# Editing an antibody Fv against a bacterial DUF4404 family protein

The target, a bacterial DUF4404 family protein: MSDDQLRQSLNELRSELERLKVEEALVRERLDALISGVETRLEKPEDTAHLQSLVQDLRQSISQFEVSHPRATGILNQIMVTLGNMGI

The starting Fv: VH: QVQLVQSGAEVKKPGASVKVSCKASGYTFTLYFMHWVRQAPGQGLEWIGYIFPDFNFIYYNQKFKNRVTMTRDTSTSTAYMELSRLRSEDTAVYYCARATSDYRGSVKYLDIWGQGTTLTVSS VL: DIQMTQSPSSLSASVGDRVTITCKASQSVYKFGANRLNWYQQKPGKAPKLLIYAASTLQSGVPSRFSGSGSGTDFTLTISPVQAEDFATYYCQQLSTSSSTFGAGTKLELK

The predicted pose of the binder on its target:
Amino acid sequence: MSDDQLRQSLNELRSELERLKVEEALVRERLDALISGVETRLEKPEDTAHLQSLVQDLRQSISQFEVSHPRATGILNQIMVTLGNMGI
Amino acid sequence: QVQLVQSGAEVKKPGASVKVSCKASGYTFTLYFMHWVRQAPGQGLEWIGYIFPDFNFIYYNQKFKNRVTMTRDTSTSTAYMELSRLRSEDTAVYYCARATSDYRGSVKYLDIWGQGTTLTVSS
Amino acid sequence: DIQMTQSPSSLSASVGDRVTITCKASQSVYKFGANRLNWYQQKPGKAPKLLIYAASTLQSGVPSRFSGSGSGTDFTLTISPVQAEDFATYYCQQLSTSSSTFGAGTKLELK
Repeated sequence: MSDDQLRQSLNELRSELERLKVEEALVRERLDALISGVETRLEKPEDTAHLQSLVQDLRQSISQFEVSHPRATGILNQIMVTLGNMGI
Repeated sequence: QVQLVQSGAEVKKPGASVKVSCKASGYTFTLYFMHWVRQAPGQGLEWIGYIFPDFNFIYYNQKFKNRVTMTRDTSTSTAYMELSRLRSEDTAVYYCARATSDYRGSVKYLDIWGQGTTLTVSS
Repeated sequence: DIQMTQSPSSLSASVGDRVTITCKASQSVYKFGANRLNWYQQKPGKAPKLLIYAASTLQSGVPSRFSGSGSGTDFTLTISPVQAEDFATYYCQQLSTSSSTFGAGTKLELK
């Protein structure tokens, strides 16, 4: 159930990447790295050091892009909530 | 011009360590995963792992996990791979390669490769 | 881990031929709407060069005589027509966020 929620959030985040303009490289690459982090969590849930790094990266990216990209950071917040429900 | 320039050839004895450098230019180093791949003489390509320089996000192929260390220096845009407790089987060309993704972030691929660093491990 | 079985290990062809190279994954590489399968060309003494990503998307600057097909576990690289500069070794790669595996390679030689 929570894995399914993460997978859905990834699909939404990929849709946001597709909407970004070519010149928005910083946002694109940060979201892409976060997508990779969530995928690694799904594939290797036992890696605690990875989970700590992922949560930190999510918080930093939300703070950085909250005003400029509210839809994308809304999805990142959903991921944070889902990870919290999974016992992070 | 995007390029990756690696350090020069190394000759080592068994039991030693080697540290290979890979200097990036022409793009923002911290925004792209950097992969390391090796190729033994006459053999195929073998993936070693990657680092994401901005967050120091690192993943190693399990085969190398206890012997490989990947680091970077963001001030010089340089990635490093250190391999310890060398054996003759570690004789290979070592490549760094930049990973990028499609526009949707669904697939990653290695679009820019360094020239390779030849390591010879012999007694 | 996902194993990548590439066949044949070598083949001979003449300029103008149509050649196919296959790559089979031990598990599906289709994830999140895409096949995570890339193809590379390598000439002696040179670094690999990306040809195709996402199974079938041609990298910019790669000639259209290269094409990729397949999905899930079974993939094919096709070269038609073969040119003199295409004699090289070809590798498939699966690349995920937690692992990557290359096929053993296929050497394309002039007949």

The site was mostly helical. VH faced target Leu26, Glu29, Arg30 and the small residues Ala33 and Gly37, while its CDR-H3 reached Arg14, Glu18 and Asp32. VL covered target Leu10 and Arg14 and an acidic stretch around Glu39 and Glu43.

Numbering is sequential along each chain. Binder residues are marked VH or VL, and all others belong to the target. Every complex was modeled, so structures and binding outcomes alike are predictions rather than measurements. Each variant was made from, and compared with, the incumbent, the best design up to that point.

1. VH Ser106 to Trp ranked lower than the starting design. The serine had only grazed target Arg14, and the variant could not be placed reliably. An indole may have been too bulky here.

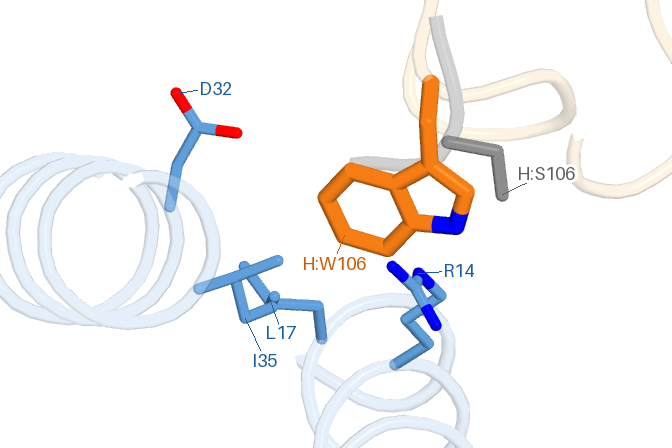
VH Ser106 to Trp near target Arg14, Leu17, Asp32 and Ile35, with the old side chain gray, the new one orange and target residues blue. Each close-up shows one of several predicted models, with close polar atoms joined by dashes; the text goes by what most predictions agree on, which may be fewer bonds.

2. VH Phe55 to Glu with VL Ser96 to His gave a large predicted loss. The phenylalanine had rested against target Arg30 and Asp57, while the serine had brushed Glu43. No dependable pose emerged. A carboxylate near Asp57 could be repelled, but either edit may have been responsible.

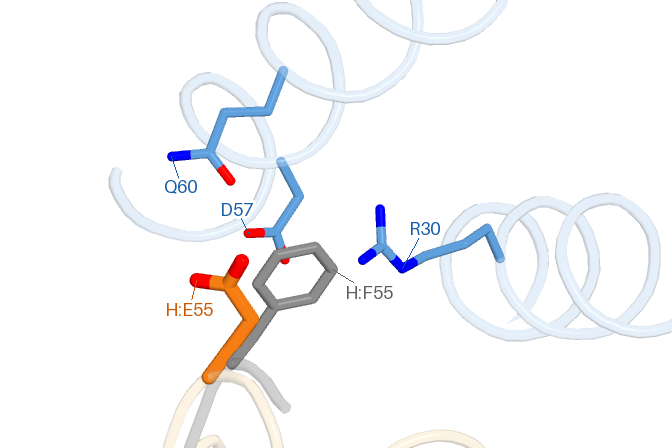
VH Phe55 to Glu, overlaid on the incumbent's pose, near target Arg30 and Asp57.

3. VH Phe55 to His left the ranking about level, so the incumbent stayed. The imidazole gave up target Arg30 but still lay against Asp57 and added a hydrogen bond to it. Together with shifts elsewhere, this polar contact may have offset the lost packing.

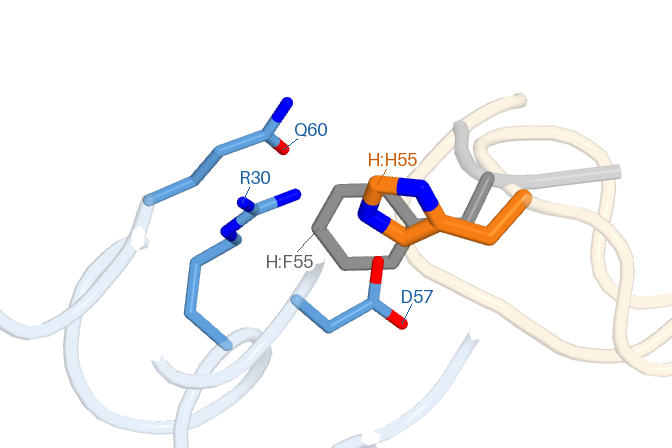
VH Phe55 to His near target Arg30, Asp57 and Gln60.

4. With VH Asp54 to Gln and VL Lys31 to His, predicted binding was weaker. The original residues had formed salt bridges with target Arg30 and Glu43, respectively. The new pose was uncertain, but removing these complementary charges is a plausible cause.

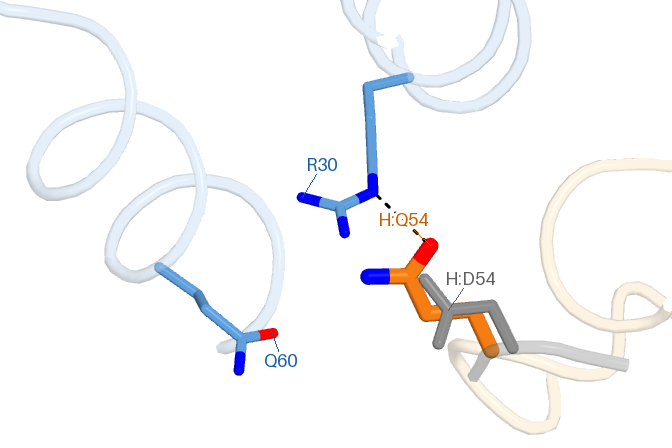
VH Asp54 to Gln near target Arg30 and Gln60.

5. VL Phe32 to Tyr with VL Thr97 to Ser made little predicted difference and was not kept. Tyrosine preserved the ring's contacts with target Leu10, Arg14 and Glu39. Serine stayed against Ser36 and hydrogen-bonded to Glu39, with a backbone hydrogen bond to Thr40. Nearby, Glu43 traded its salt bridge with VL Lys31 for additional hydrogen bonding to CDR-L3.

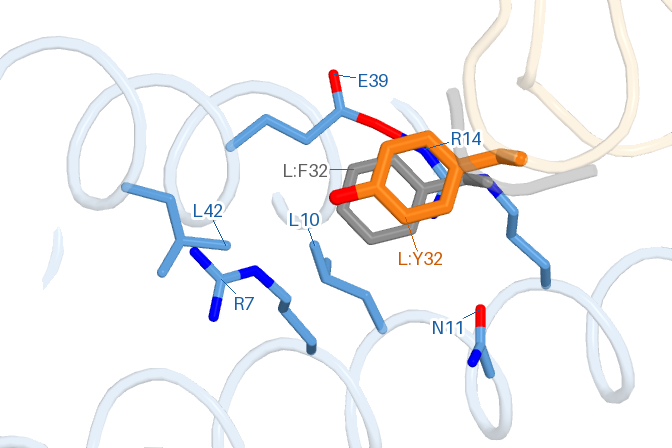
VL Phe32 to Tyr near target Leu10, Arg14 and Glu39.

6. VH Phe57 to Trp with VL Phe32 to His ranked far higher, and both edits entered the incumbent. Where VH Phe57 had met target Gly37 and His50, tryptophan spread across Ala33, Leu34, Gly37, Leu54 and Asp57 and hydrogen-bonded to Ser53 and Asp57. Small residues on a helix leave room for a broad ring, and indole also offers a hydrogen-bond donor. VL His32 lost Leu10 but gained a hydrogen bond to Glu39. The contacts suggest tryptophan as the larger contributor, though no variant isolated it.

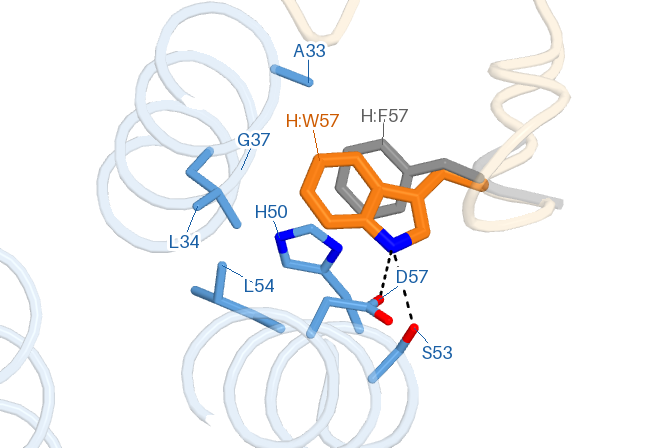
VH Phe57 to Trp among target Ala33, Leu34, Gly37, His50, Ser53, Leu54 and Asp57.

7. VL Thr97 to Lys with VL Ser98 to Asp was predicted to destabilize the complex greatly. Both original residues had hydrogen-bonded to target Glu43, and the threonine also to Thr40. Lysine formed salt bridges with Glu39 and Glu43, but aspartate put a negative charge beside Glu43. Repulsion and lost hydrogen bonds may have outweighed the new ion pairs.

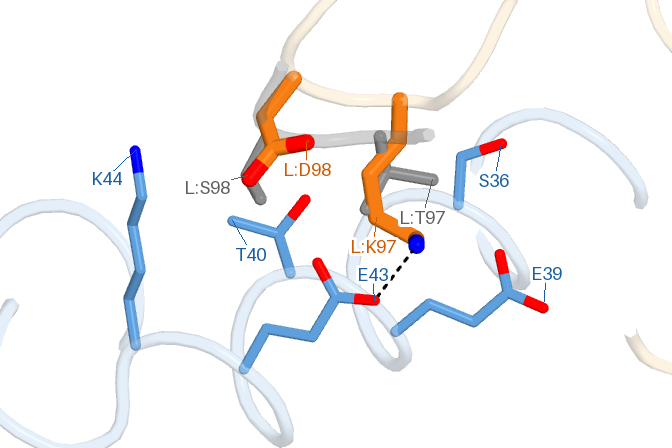
VL Thr97 to Lys and VL Ser98 to Asp near target Glu39, Thr40, Glu43 and Lys44.

8. Combining VH Asp54 to Glu, VL Leu95 to Met and VL Thr97 to Ser made predicted binding much weaker. The model settled on no reliable arrangement. The leucine had lacked steady target contact, and the serine edit had been tolerated in variant 5. The longer acid may have disturbed the salt bridge to target Arg30, but the effects could not be separated.

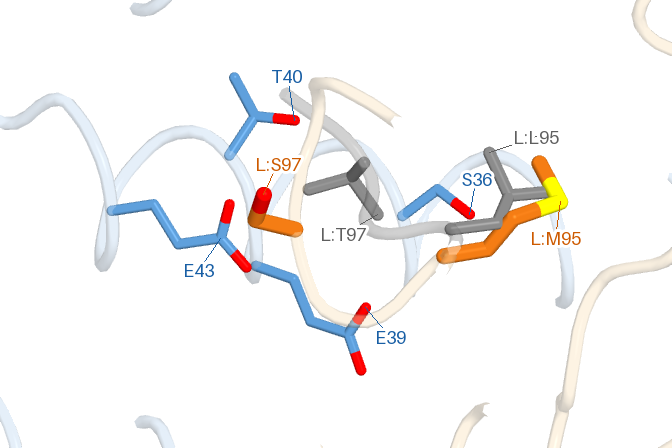
VL Thr97 to Ser and VL Leu95 to Met, overlaid on the incumbent's pose, with target Ser36, Glu39, Thr40 and Glu43.

9. VL Ser96 to Arg ranked far lower. The serine had made only glancing contact with target Glu43, and the variant had no trustworthy pose. Although arginine complements glutamate in charge, its bulk may not have fitted this loop position.

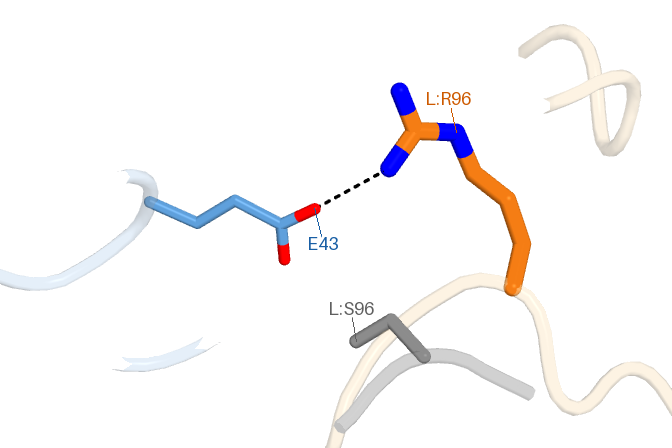
VL Ser96 to Arg near target Glu43.

10. VH Tyr103 to Lys brought a predicted gain and was carried forward. The backbone hydrogen bond to target Arg28 persisted, while the ring's contact with Glu18 disappeared. Elsewhere, VH Arg104 gained a hydrogen bond to Asn11 and VH Ser106 lost one to Arg14. Positive charge near Glu18 may have helped, but the contacts did not clearly explain the result.

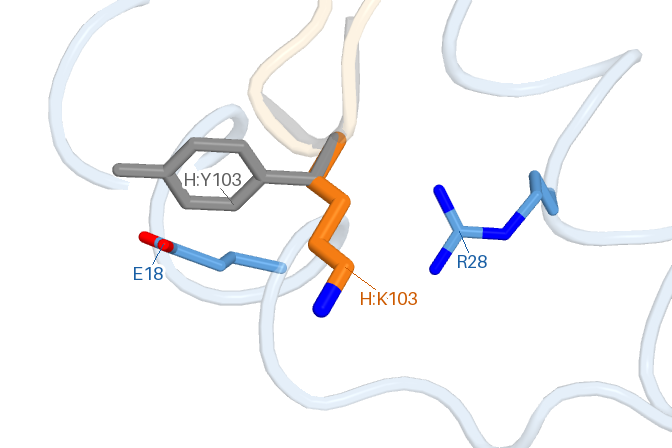
VH Tyr103 to Lys near target Glu18 and Arg28.

11. VL Lys31 to Asp with VL Thr97 to Ala roughly tied with the incumbent, which remained in place. The lysine had no steady contact by then, whereas aspartate sat near the like-charged target Glu43. Alanine gave up the threonine hydroxyl but lay against Ser36, Glu39 and Thr40, with a backbone hydrogen bond to Thr40. Glu43 gained a salt bridge with VL Arg36 and a hydrogen bond with VL Ser96, perhaps balancing the repulsion.

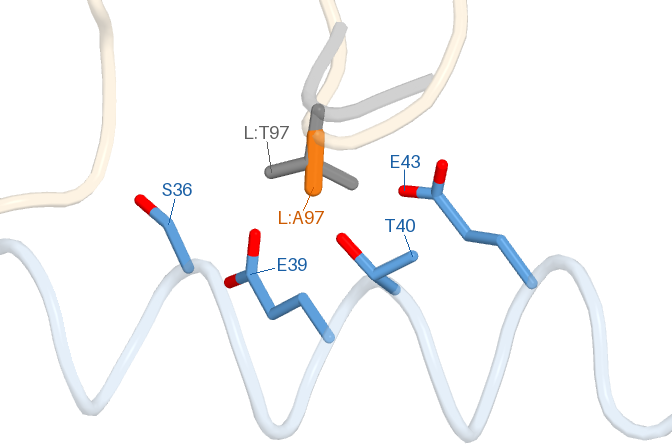
VL Thr97 to Ala near target Ser36, Glu39, Thr40 and Glu43.

12. With VH Phe52 to Met, VL His32 to Phe and VL Thr97 to Ala, predicted binding was stronger, and this variant became the incumbent. Methionine only skimmed target Ala33, where the ring had packed. The restored VL Phe32 lost histidine's hydrogen bond to Arg14 but contacted Arg7, Leu10, Arg14 and Glu39. VL Ala97 made backbone hydrogen bonds to Thr40 and Glu43, and its flanking serines added bonds to Glu43. Broader packing and a better-seated CDR-L3 could explain the gain, though no single edit can be credited.

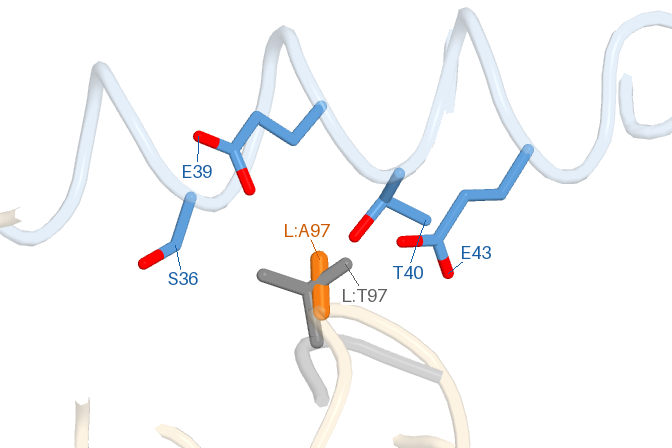
VL Thr97 to Ala beside target Ser36, Glu39, Thr40 and Glu43.

13. VH Trp57 to Asn with VL Ala97 to His produced a large predicted loss. The binding geometry was unresolved. Asparagine probably could not cover the surface that the indole had spanned between target Leu34 and Leu54, and histidine may have crowded the loop against Glu39 and Thr40.

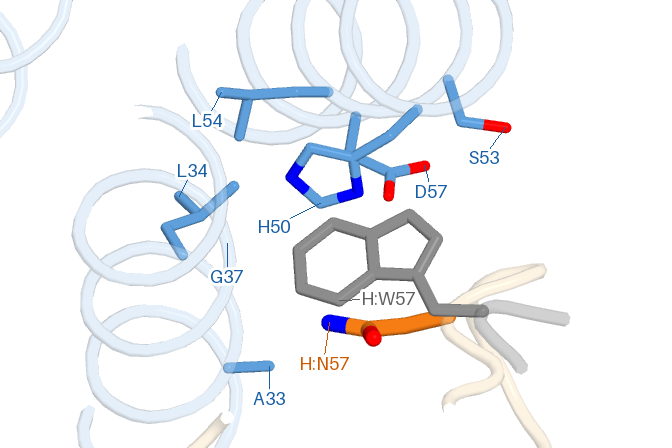
VH Trp57 to Asn near target Leu34, Gly37, Ser53, Leu54 and Asp57.

14. VL Phe32 to Arg with VL Leu95 to Tyr ranked far below the incumbent. Aromatic packing gave way to a positive charge close to target Arg7 and Arg14, and VH Gly105 lost its backbone hydrogen bond to Arg14. Repulsion is a likely cause. Neither residue at VL 95 steadily touched the target, although an indirect effect remained possible.

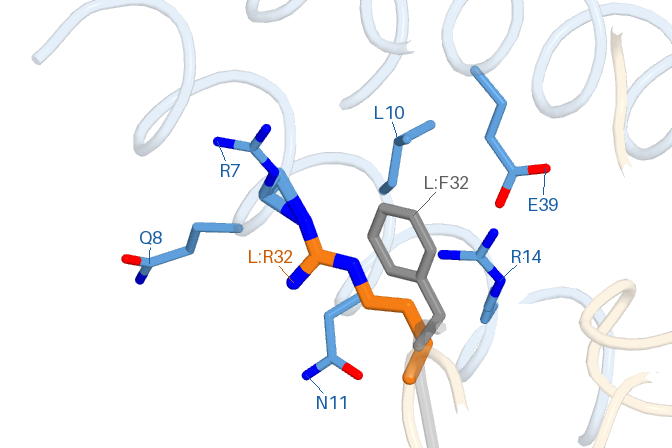
VL Phe32 to Arg near target Arg7, Leu10, Arg14 and Glu39.

15. Together, VH Leu31 to Trp, VH Ser101 to Arg and VH Gly105 to Leu sharply weakened predicted binding. The leucine had lain against target Leu26 and Glu29, the serine had hydrogen-bonded to Asp32, and the glycine had made a backbone hydrogen bond to Arg14. Every edit added bulk, suggesting crowding, but there was no reliable pose to confirm it.

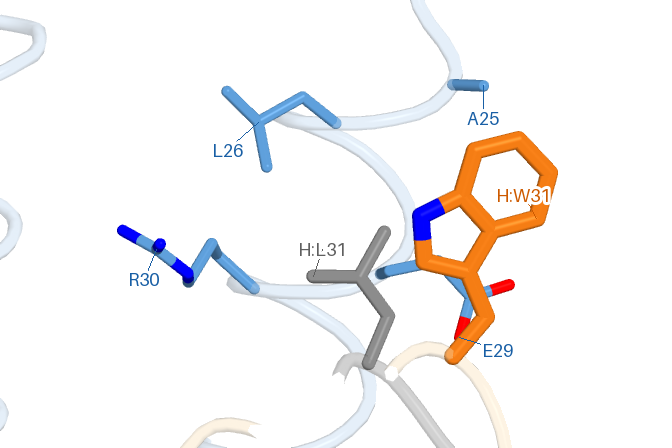
VH Leu31 to Trp near target Ala25, Leu26, Glu29 and Arg30.

Variant 12 was the best overall, ranking far higher than the start with a confidently modeled interface. It carried VH Phe52 to Met, VH Phe57 to Trp, VH Tyr103 to Lys and VL Thr97 to Ala, with VL Phe32 back as it began.

The final Fv: VH: QVQLVQSGAEVKKPGASVKVSCKASGYTFTLYFMHWVRQAPGQGLEWIGYIMPDFNWIYYNQKFKNRVTMTRDTSTSTAYMELSRLRSEDTAVYYCARATSDKRGSVKYLDIWGQGTTLTVSS VL: DIQMTQSPSSLSASVGDRVTITCKASQSVYKFGANRLNWYQQKPGKAPKLLIYAASTLQSGVPSRFSGSGSGTDFTLTISPVQAEDFATYYCQQLSASSSTFGAGTKLELK

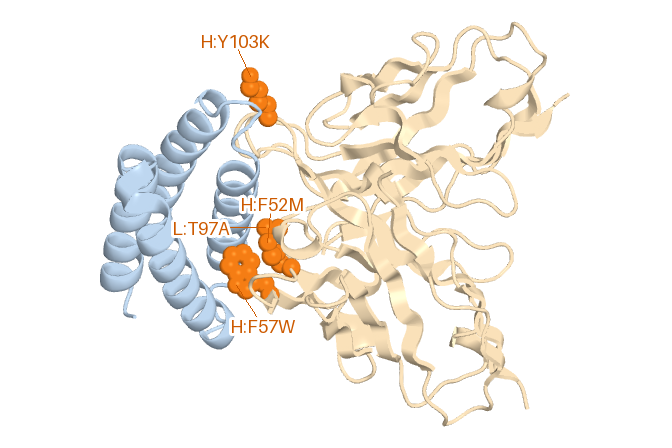
The whole final complex, with the target pale blue, the binder pale orange and side chains that differ from the start as orange spheres.

For this target, the predictions favored aromatic packing surrounded by matched charges. The best design placed tryptophan at VH 57 over target Leu34, Gly37 and Leu54, a ring at VH 55 beside Asp57, and an uncharged ring at VL 32 against Leu10 and Arg14. Salt bridges joined VH Asp54 to Arg30, VH Arg104 to Glu18, VH Lys108 to Asp32 and VL Arg36 to Glu39, though only the first of these positions was varied. Lysine was preferred to tyrosine at VH 103, and small residues at VL 96 to 98 suited hydrogen bonding with Thr40 and Glu43.

The predictions disfavored bulky replacements at VH 106 and VL 96. Combined edits also argued, less directly, against replacing VH Asp54, shrinking VH Trp57, putting a large residue at VL 97, or setting like charges together, as with an acid at VH 55 or VL 98 or arginine at VL 32.